Designing a minibinder for a CheY-like receiver protein

The target is a CheY-like receiver protein from Sagittula, or possibly one domain of it.

Target sequence: MKRTPNVIVIEDNDDDYEALTFAFEQDGAAGLDIERCTTAQEAENSLVRLRNRTDIAREDRVLIILDLRLPGLSGFELLKTMRQDPHLRRIPVIVLSSSSNQSDVIESYVTGANAYIRKPRNFDGYLKMVASFRMFWTGCAELPVLG

Starting binder sequence: SERRKFLKKAFKQGLKIRKMVEKVKKNGMESVKDVKLEEDLNILAAPFNDSLKSGKLTEEQEALLKEVEAED

All structures and binding effects here are computed estimates that experiments would have to confirm.

What happens when the starting binder takes V21A in its first helix, A45S in its second and K56R in a loop? The mutant is predicted to be damaging. Binder Val21 rests against target Tyr109 and Val110, but the shorter alanine reaches only Val110. Ser45 lacks the backbone hydrogen bond that Ala45 makes with target Asn114. Arg56 trades the lysine's contact with target Cys140 for Pro92 and brings its positive charge near target Arg61. Any of these could contribute, and the starting design remains the incumbent, the best so far.

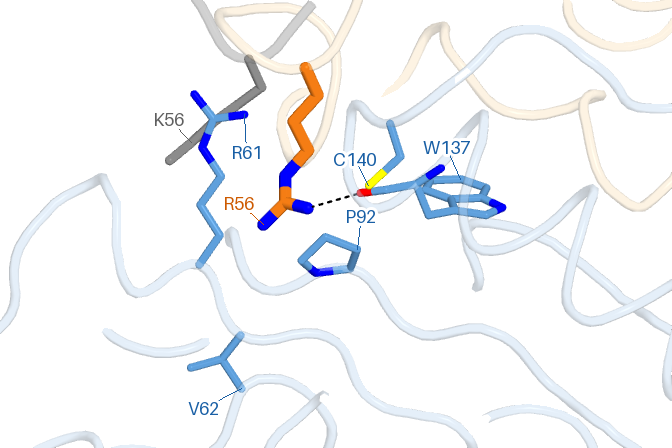
K56R near target Arg61, Pro92 and Cys140, with the old side chain gray, the new one orange and target residues blue. Dashes in these pictures mark polar contacts in a single prediction; only those that persist from model to model count as bonds in the text.

How does the binder fare with N49L, D50Q and K53R, all in its second helix? Together they are predicted to be strongly advantageous. Where Asn49 only grazes the target, leucine settles against target Tyr109 and Asn114. Asp50 merely brushes target Arg90, whereas glutamine hydrogen-bonds to that residue's backbone and to Asn114. Lys53 has no stable partner, but arginine bonds to the backbone of target Gly112. The binder shifts and gives up some contacts, including that of its Phe11 with target Phe136. A loosely engaged stretch seems to have gained a grip, and this mutant becomes the incumbent.

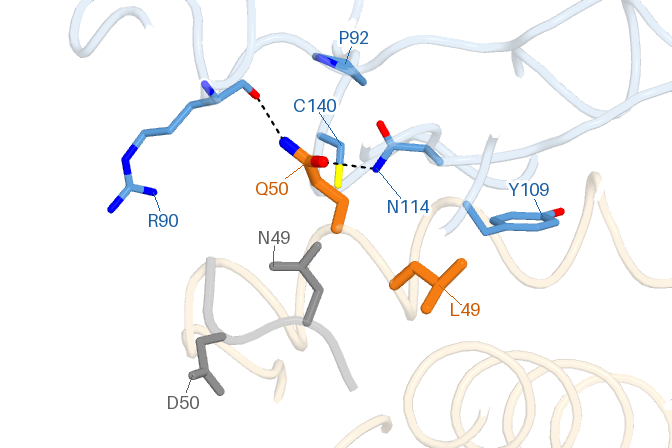
N49L and D50Q near target Arg90, Tyr109 and Asn114, with the old binder laid onto the new pose.

What about V21I, the loop change L37T, and L49I? These are predicted to be severely damaging, and the binder can no longer be placed reliably. In the incumbent, all three positions touch target Tyr109. Threonine is smaller and more polar than leucine, and the isoleucines alter size or branching, so the fit around that ring may be exacting.

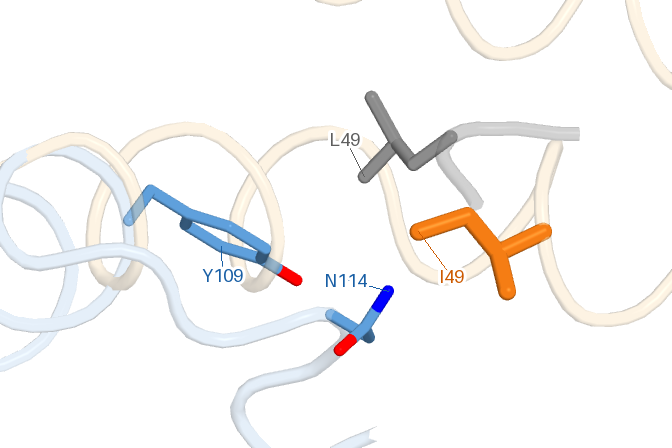
L49I laid onto the incumbent's pose, beside target Tyr109 and Asn114.

Where do Q50K, S51I and R53H lead, close together in the second helix? The predicted result is heavily damaging. Lys50 keeps the glutamine's hydrogen bond to the backbone of target Arg90 but loses the one to Asn114. His53, shorter than arginine, no longer bonds to target Gly112. Ile51 finds no lasting partner where serine skims target Cys140. The lost polar links are a plausible cause.

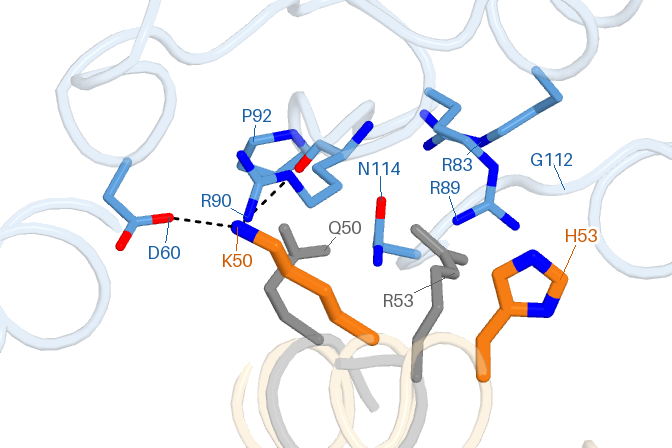
Q50K and R53H with target Arg90, Gly112 and Asn114.

And if V21A is combined with N42T and L49F? This mutant is predicted to be very damaging, with no dependable binding arrangement. The incumbent's Asn42 hydrogen-bonds to the backbone of target Tyr116, which threonine might not reach, while positions 21 and 49 offer target Tyr109 one smaller and one bulkier neighbor. Without a trustworthy structure, these remain guesses.

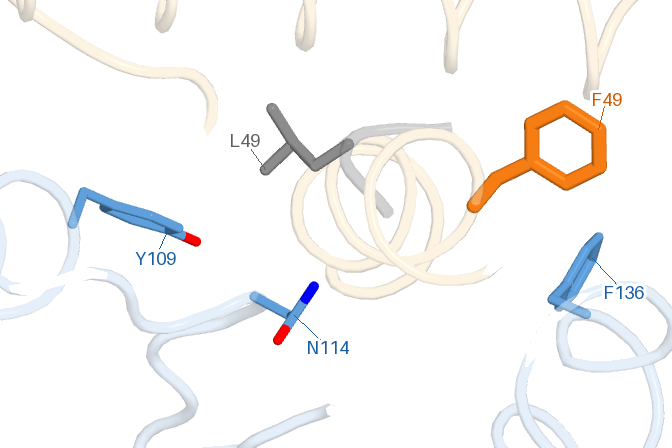
L49F laid onto the incumbent's pose, near target Tyr109, Asn114 and Phe136.

What follows from P47L, L49P and Q50D in the second helix? The combination is predicted to be highly damaging. The binder shifts, and none of the new residues holds steadily to the target. Gone are the contact of binder Pro47 with target Trp137, the packing of binder Leu49 and the hydrogen bonds of binder Gln50 and Arg53. Proline cannot donate a backbone hydrogen bond, so moving it to position 49 may distort the helix.

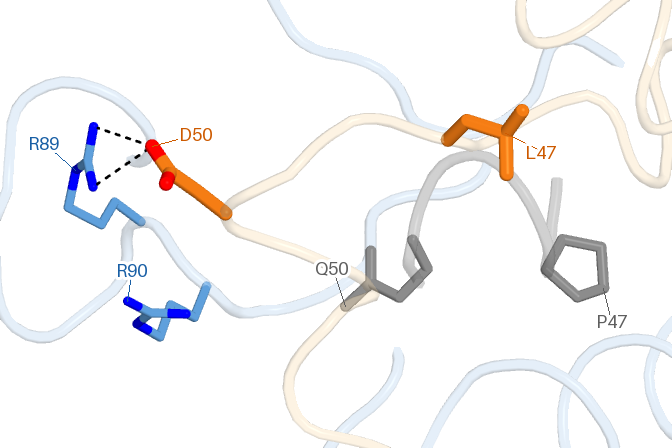
Q50D and P47L near target Arg89 and Arg90, with the old binder laid onto the new pose.

How do the loop changes M29F and L37I work alongside I43R in the second helix? They are predicted to be severely damaging. Phe29 keeps the methionine's contact with target Ile106, swapping Ser103 for Val110, and Ile37 still touches target Tyr109. Binder Ile43, however, sits among target Ile117, Met129, Ser132 and Phe133, and arginine retains only Ile117 and Ser132. Placing a charge in this largely hydrophobic pocket is the likeliest cost.

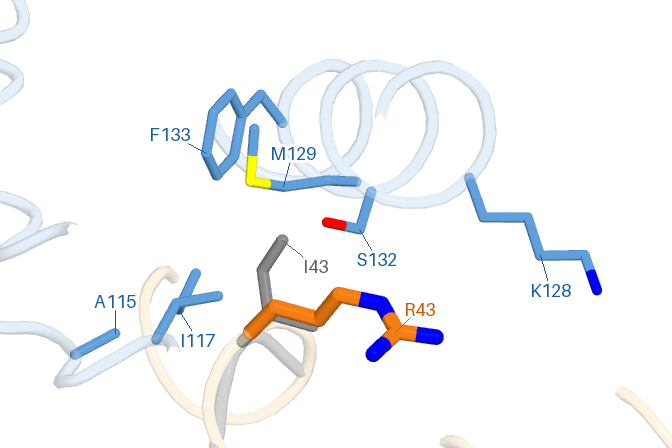
I43R among target Ile117, Met129, Ser132 and Phe133.

What do L49W, Q50N and R53Q do together? Their effect is predicted to be strongly damaging. Trp49 preserves the leucine's contacts and adds a hydrogen bond to the backbone of target Ala113. But the shorter Asn50 keeps only the bond to target Asn114, Gln53 just brushes target Gly112, and binder Ala46 parts from Asn114. In this pose, the reach of the polar side chains may matter more than added bulk.

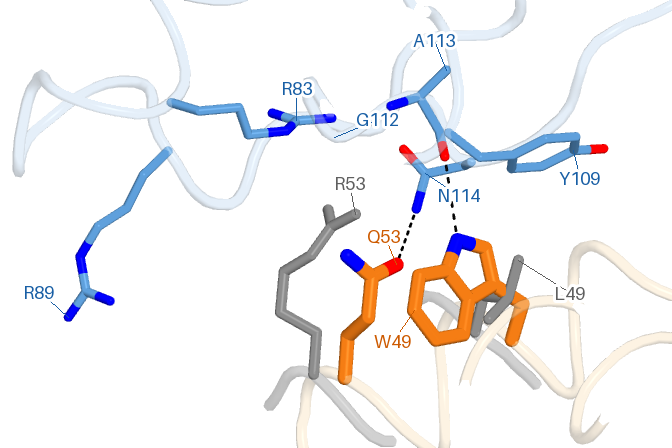
R53Q and L49W with target Tyr109, Gly112, Ala113 and Asn114.

What is the effect of M29P, P47N and Q50F? The mutant is predicted to be damaging. Pro29 abandons the methionine's hold on target Ser103 and Ile106. Position 47 moves from target Trp137 to Phe136 and Cys140, while Phe50 replaces the glutamine's hydrogen bonds with packing against target Arg90 and Pro92. Binder Leu49 also leaves target Tyr109. The new contacts apparently fail to repay the losses.

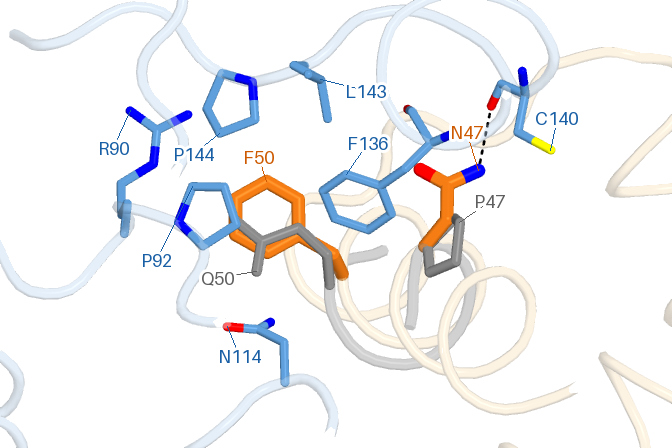
Q50F and P47N with target Arg90, Pro92, Phe136 and Cys140.

How does the second helix respond to I43G, L49P and Q50E? The prediction is severely damaging. Glycine has no side chain to fill the pocket and only grazes target Ala115, Ile117 and Phe133. Pro49 and Glu50 have no stable partners. As the binder shifts, its first helix gains contacts with target Ser132 and Met135, but its Asn42 and Arg53 lose their hydrogen bonds. An emptied pocket and a helix weakened by glycine and proline could both contribute.

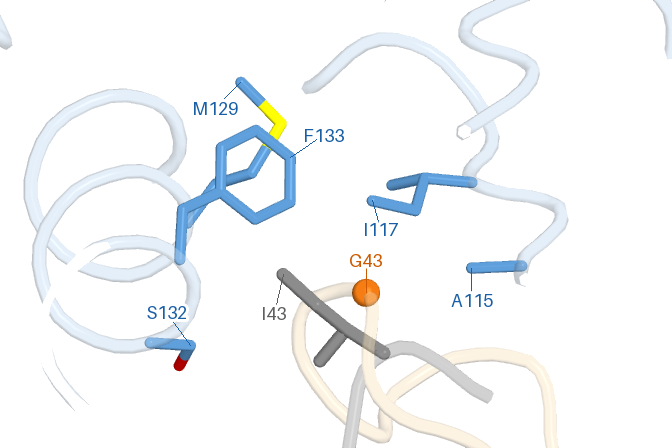
I43G with target Ile117, Met129, Ser132 and Phe133.

What comes of K25Y in the first helix, with L37F and I43V? These are predicted to be tolerated, leaving the design about level. Tyr25 lies against target Val110, which lysine hardly reaches, and Phe37 adds target Val105 while keeping Tyr109. Val43 loses target Met129 but holds Ile117, Ser132 and Phe133. A slightly smaller hydrophobic residue seems acceptable in the pocket, although gains elsewhere could hide a cost. The incumbent stays.

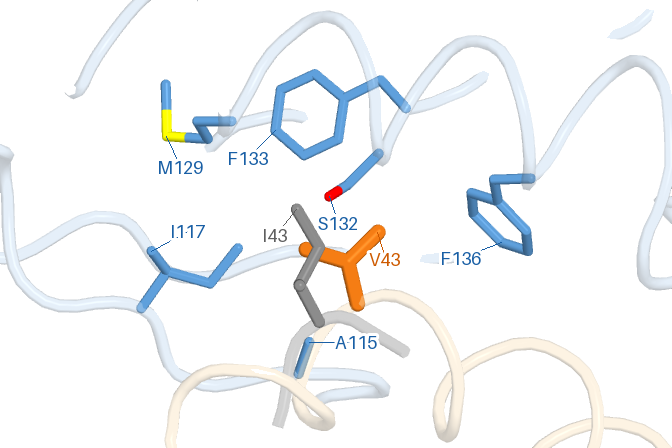
I43V among target Ile117, Met129, Ser132 and Phe133.

Where do P47I, L49M and Q50E take the design? This mutant is predicted to be advantageous. In a shifted pose, Ile47 lies against target Met135 and Phe136 in place of the proline's contact with Trp137, and binder Ile43 gains target Ile94 and Phe136. Yet Met49 and Glu50 make no lasting contact, and binder Arg53 loses its bond to target Gly112 and approaches the like-charged Arg90. Better hydrophobic packing may outweigh these losses, so the earlier hydrogen bonds appear dispensable in this pose. All three changes carry forward in the new incumbent.

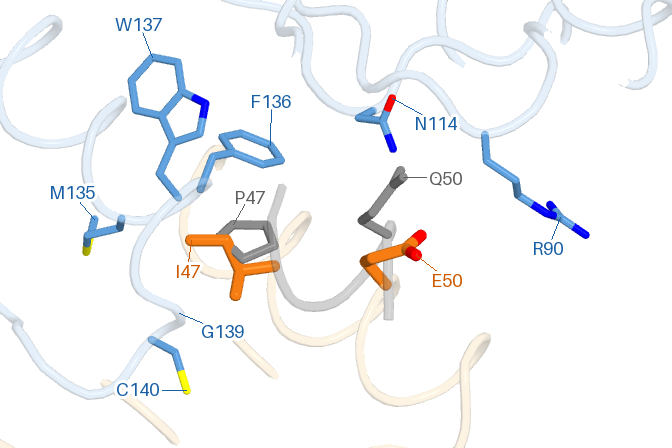
P47I and Q50E with target Arg90, Asn114, Met135 and Phe136.

What if L7F and V21S in the first helix accompany L37F? They are predicted to be heavily damaging, leaving the binder's placement uncertain. The incumbent's Leu7 touches target Leu143, where a ring might not fit, and polar serine is a poor chemical match for target Tyr109 and Val110. L37F appeared in a tolerated mutant of the previous incumbent, so suspicion leans toward the other changes.

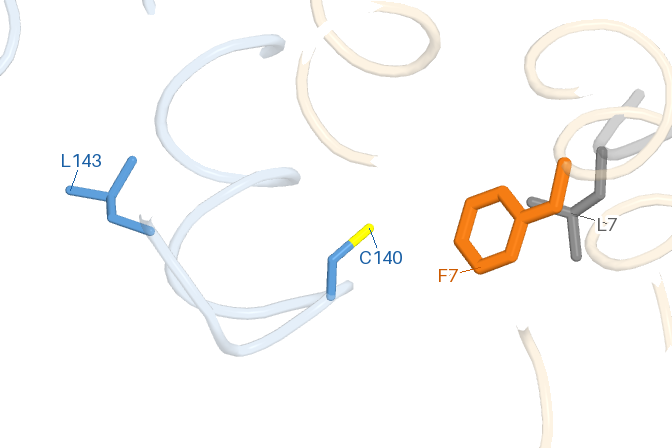
L7F near target Cys140 and Leu143.

How do E39G, A46I and F48N in the second helix turn out? The set is predicted to be very damaging. Glycine removes the salt bridge between binder Glu39 and target Arg118. Ile46 only skims target Asn114, against which alanine fits, and Asn48 touches Asn114 instead of the phenylalanine's partner, Cys140. The binder shifts, gaining first-helix contacts with target Met135 and Phe136 but losing its Asn42 bond to target Tyr116. The second helix seems to have lost its anchoring.

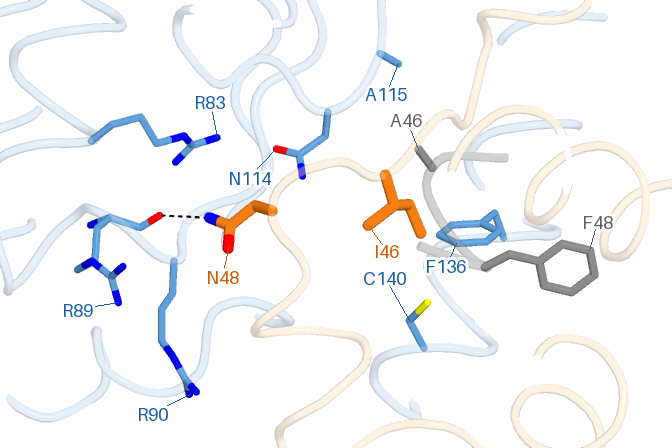
A46I and F48N with target Asn114, Phe136 and Cys140.

What happens with L7W, the loop change K33V, and I43M? The outcome is predicted to be severely damaging, and no credible complex emerges. Binder Lys33 only brushes target Gln102 and Ile106, so it has little contact to lose. Tryptophan may crowd target Leu143, or flexible methionine may fill the pocket less snugly than isoleucine, but the contacts cannot settle the cause.

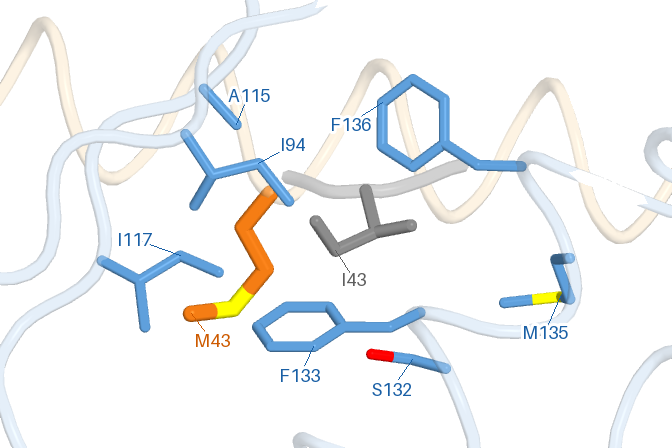
I43M laid onto the incumbent's pose, among target Ile94, Ile117, Phe133 and Phe136.

And what of F6Y and V21F in the first helix, with E39D? These are predicted to be highly damaging, again without a reliable placement. Tyrosine adds a hydroxyl where binder Phe6 meets target Leu146, Phe21 demands more room beside target Tyr109 and Val110, and aspartate shortens the reach toward target Arg118. Any of these might upset the fit.

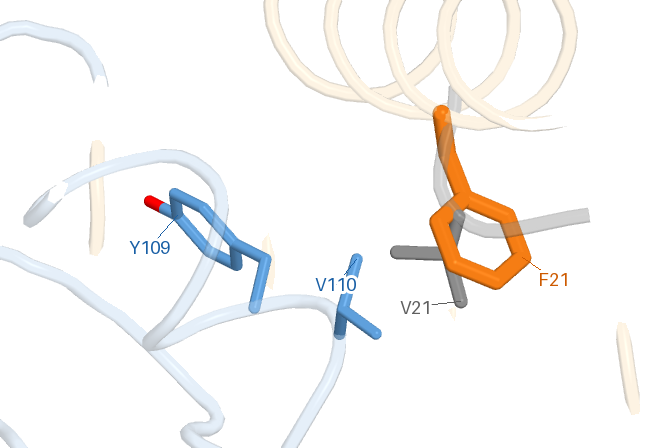
V21F beside target Tyr109 and Val110.

The best design overall differs from the start by P47I, N49M, D50E and K53R. It has a confidently modelled interface and is predicted to be strongly advantageous relative to the starting binder.

Final binder sequence: SERRKFLKKAFKQGLKIRKMVEKVKKNGMESVKDVKLEEDLNILAAIFMESLRSGKLTEEQEALLKEVEAED

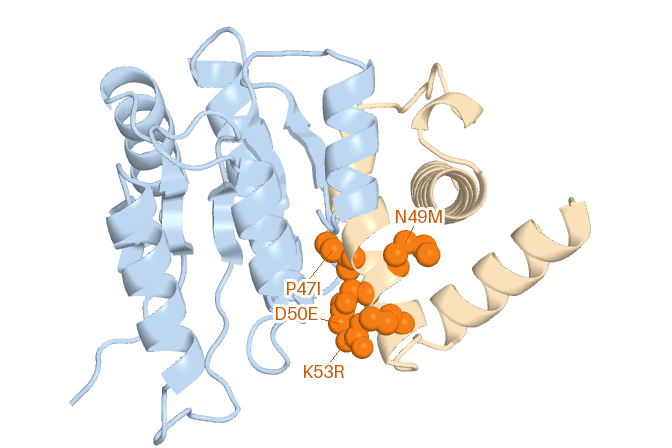
The final complex, with the target pale blue, the binder pale orange and side chains that differ from the start as orange spheres.

What, then, does this target want? The predictions favor hydrophobic cover for the target helix bearing Ile106, Tyr109 and Val110, supplied by binder Ile17, Met20, Val21, Val24, Met29, Val32 and Leu37. Every mutant replacing Val21 fares worse, though always alongside other changes. They also favor a branched hydrophobic residue at binder position 43, in the pocket around target Ile117 and Phe133, with binder Ile47 against target Met135 and Phe136. Binder Phe6, Leu7, Leu44 and Phe48 extend this packing to target Cys140, Leu143 and Leu146.

The favored polar anchors are binder Glu39 for target Arg118 and binder Asn42 for the backbone of target Tyr116, with small binder Ala46 beside target Asn114. What suits binder positions 49, 50 and 53 appears to depend on the pose. The predictions argue against charge or glycine at binder position 43, proline at 49, and shortening the acid at 39, with the caution that none of these changes is tested alone.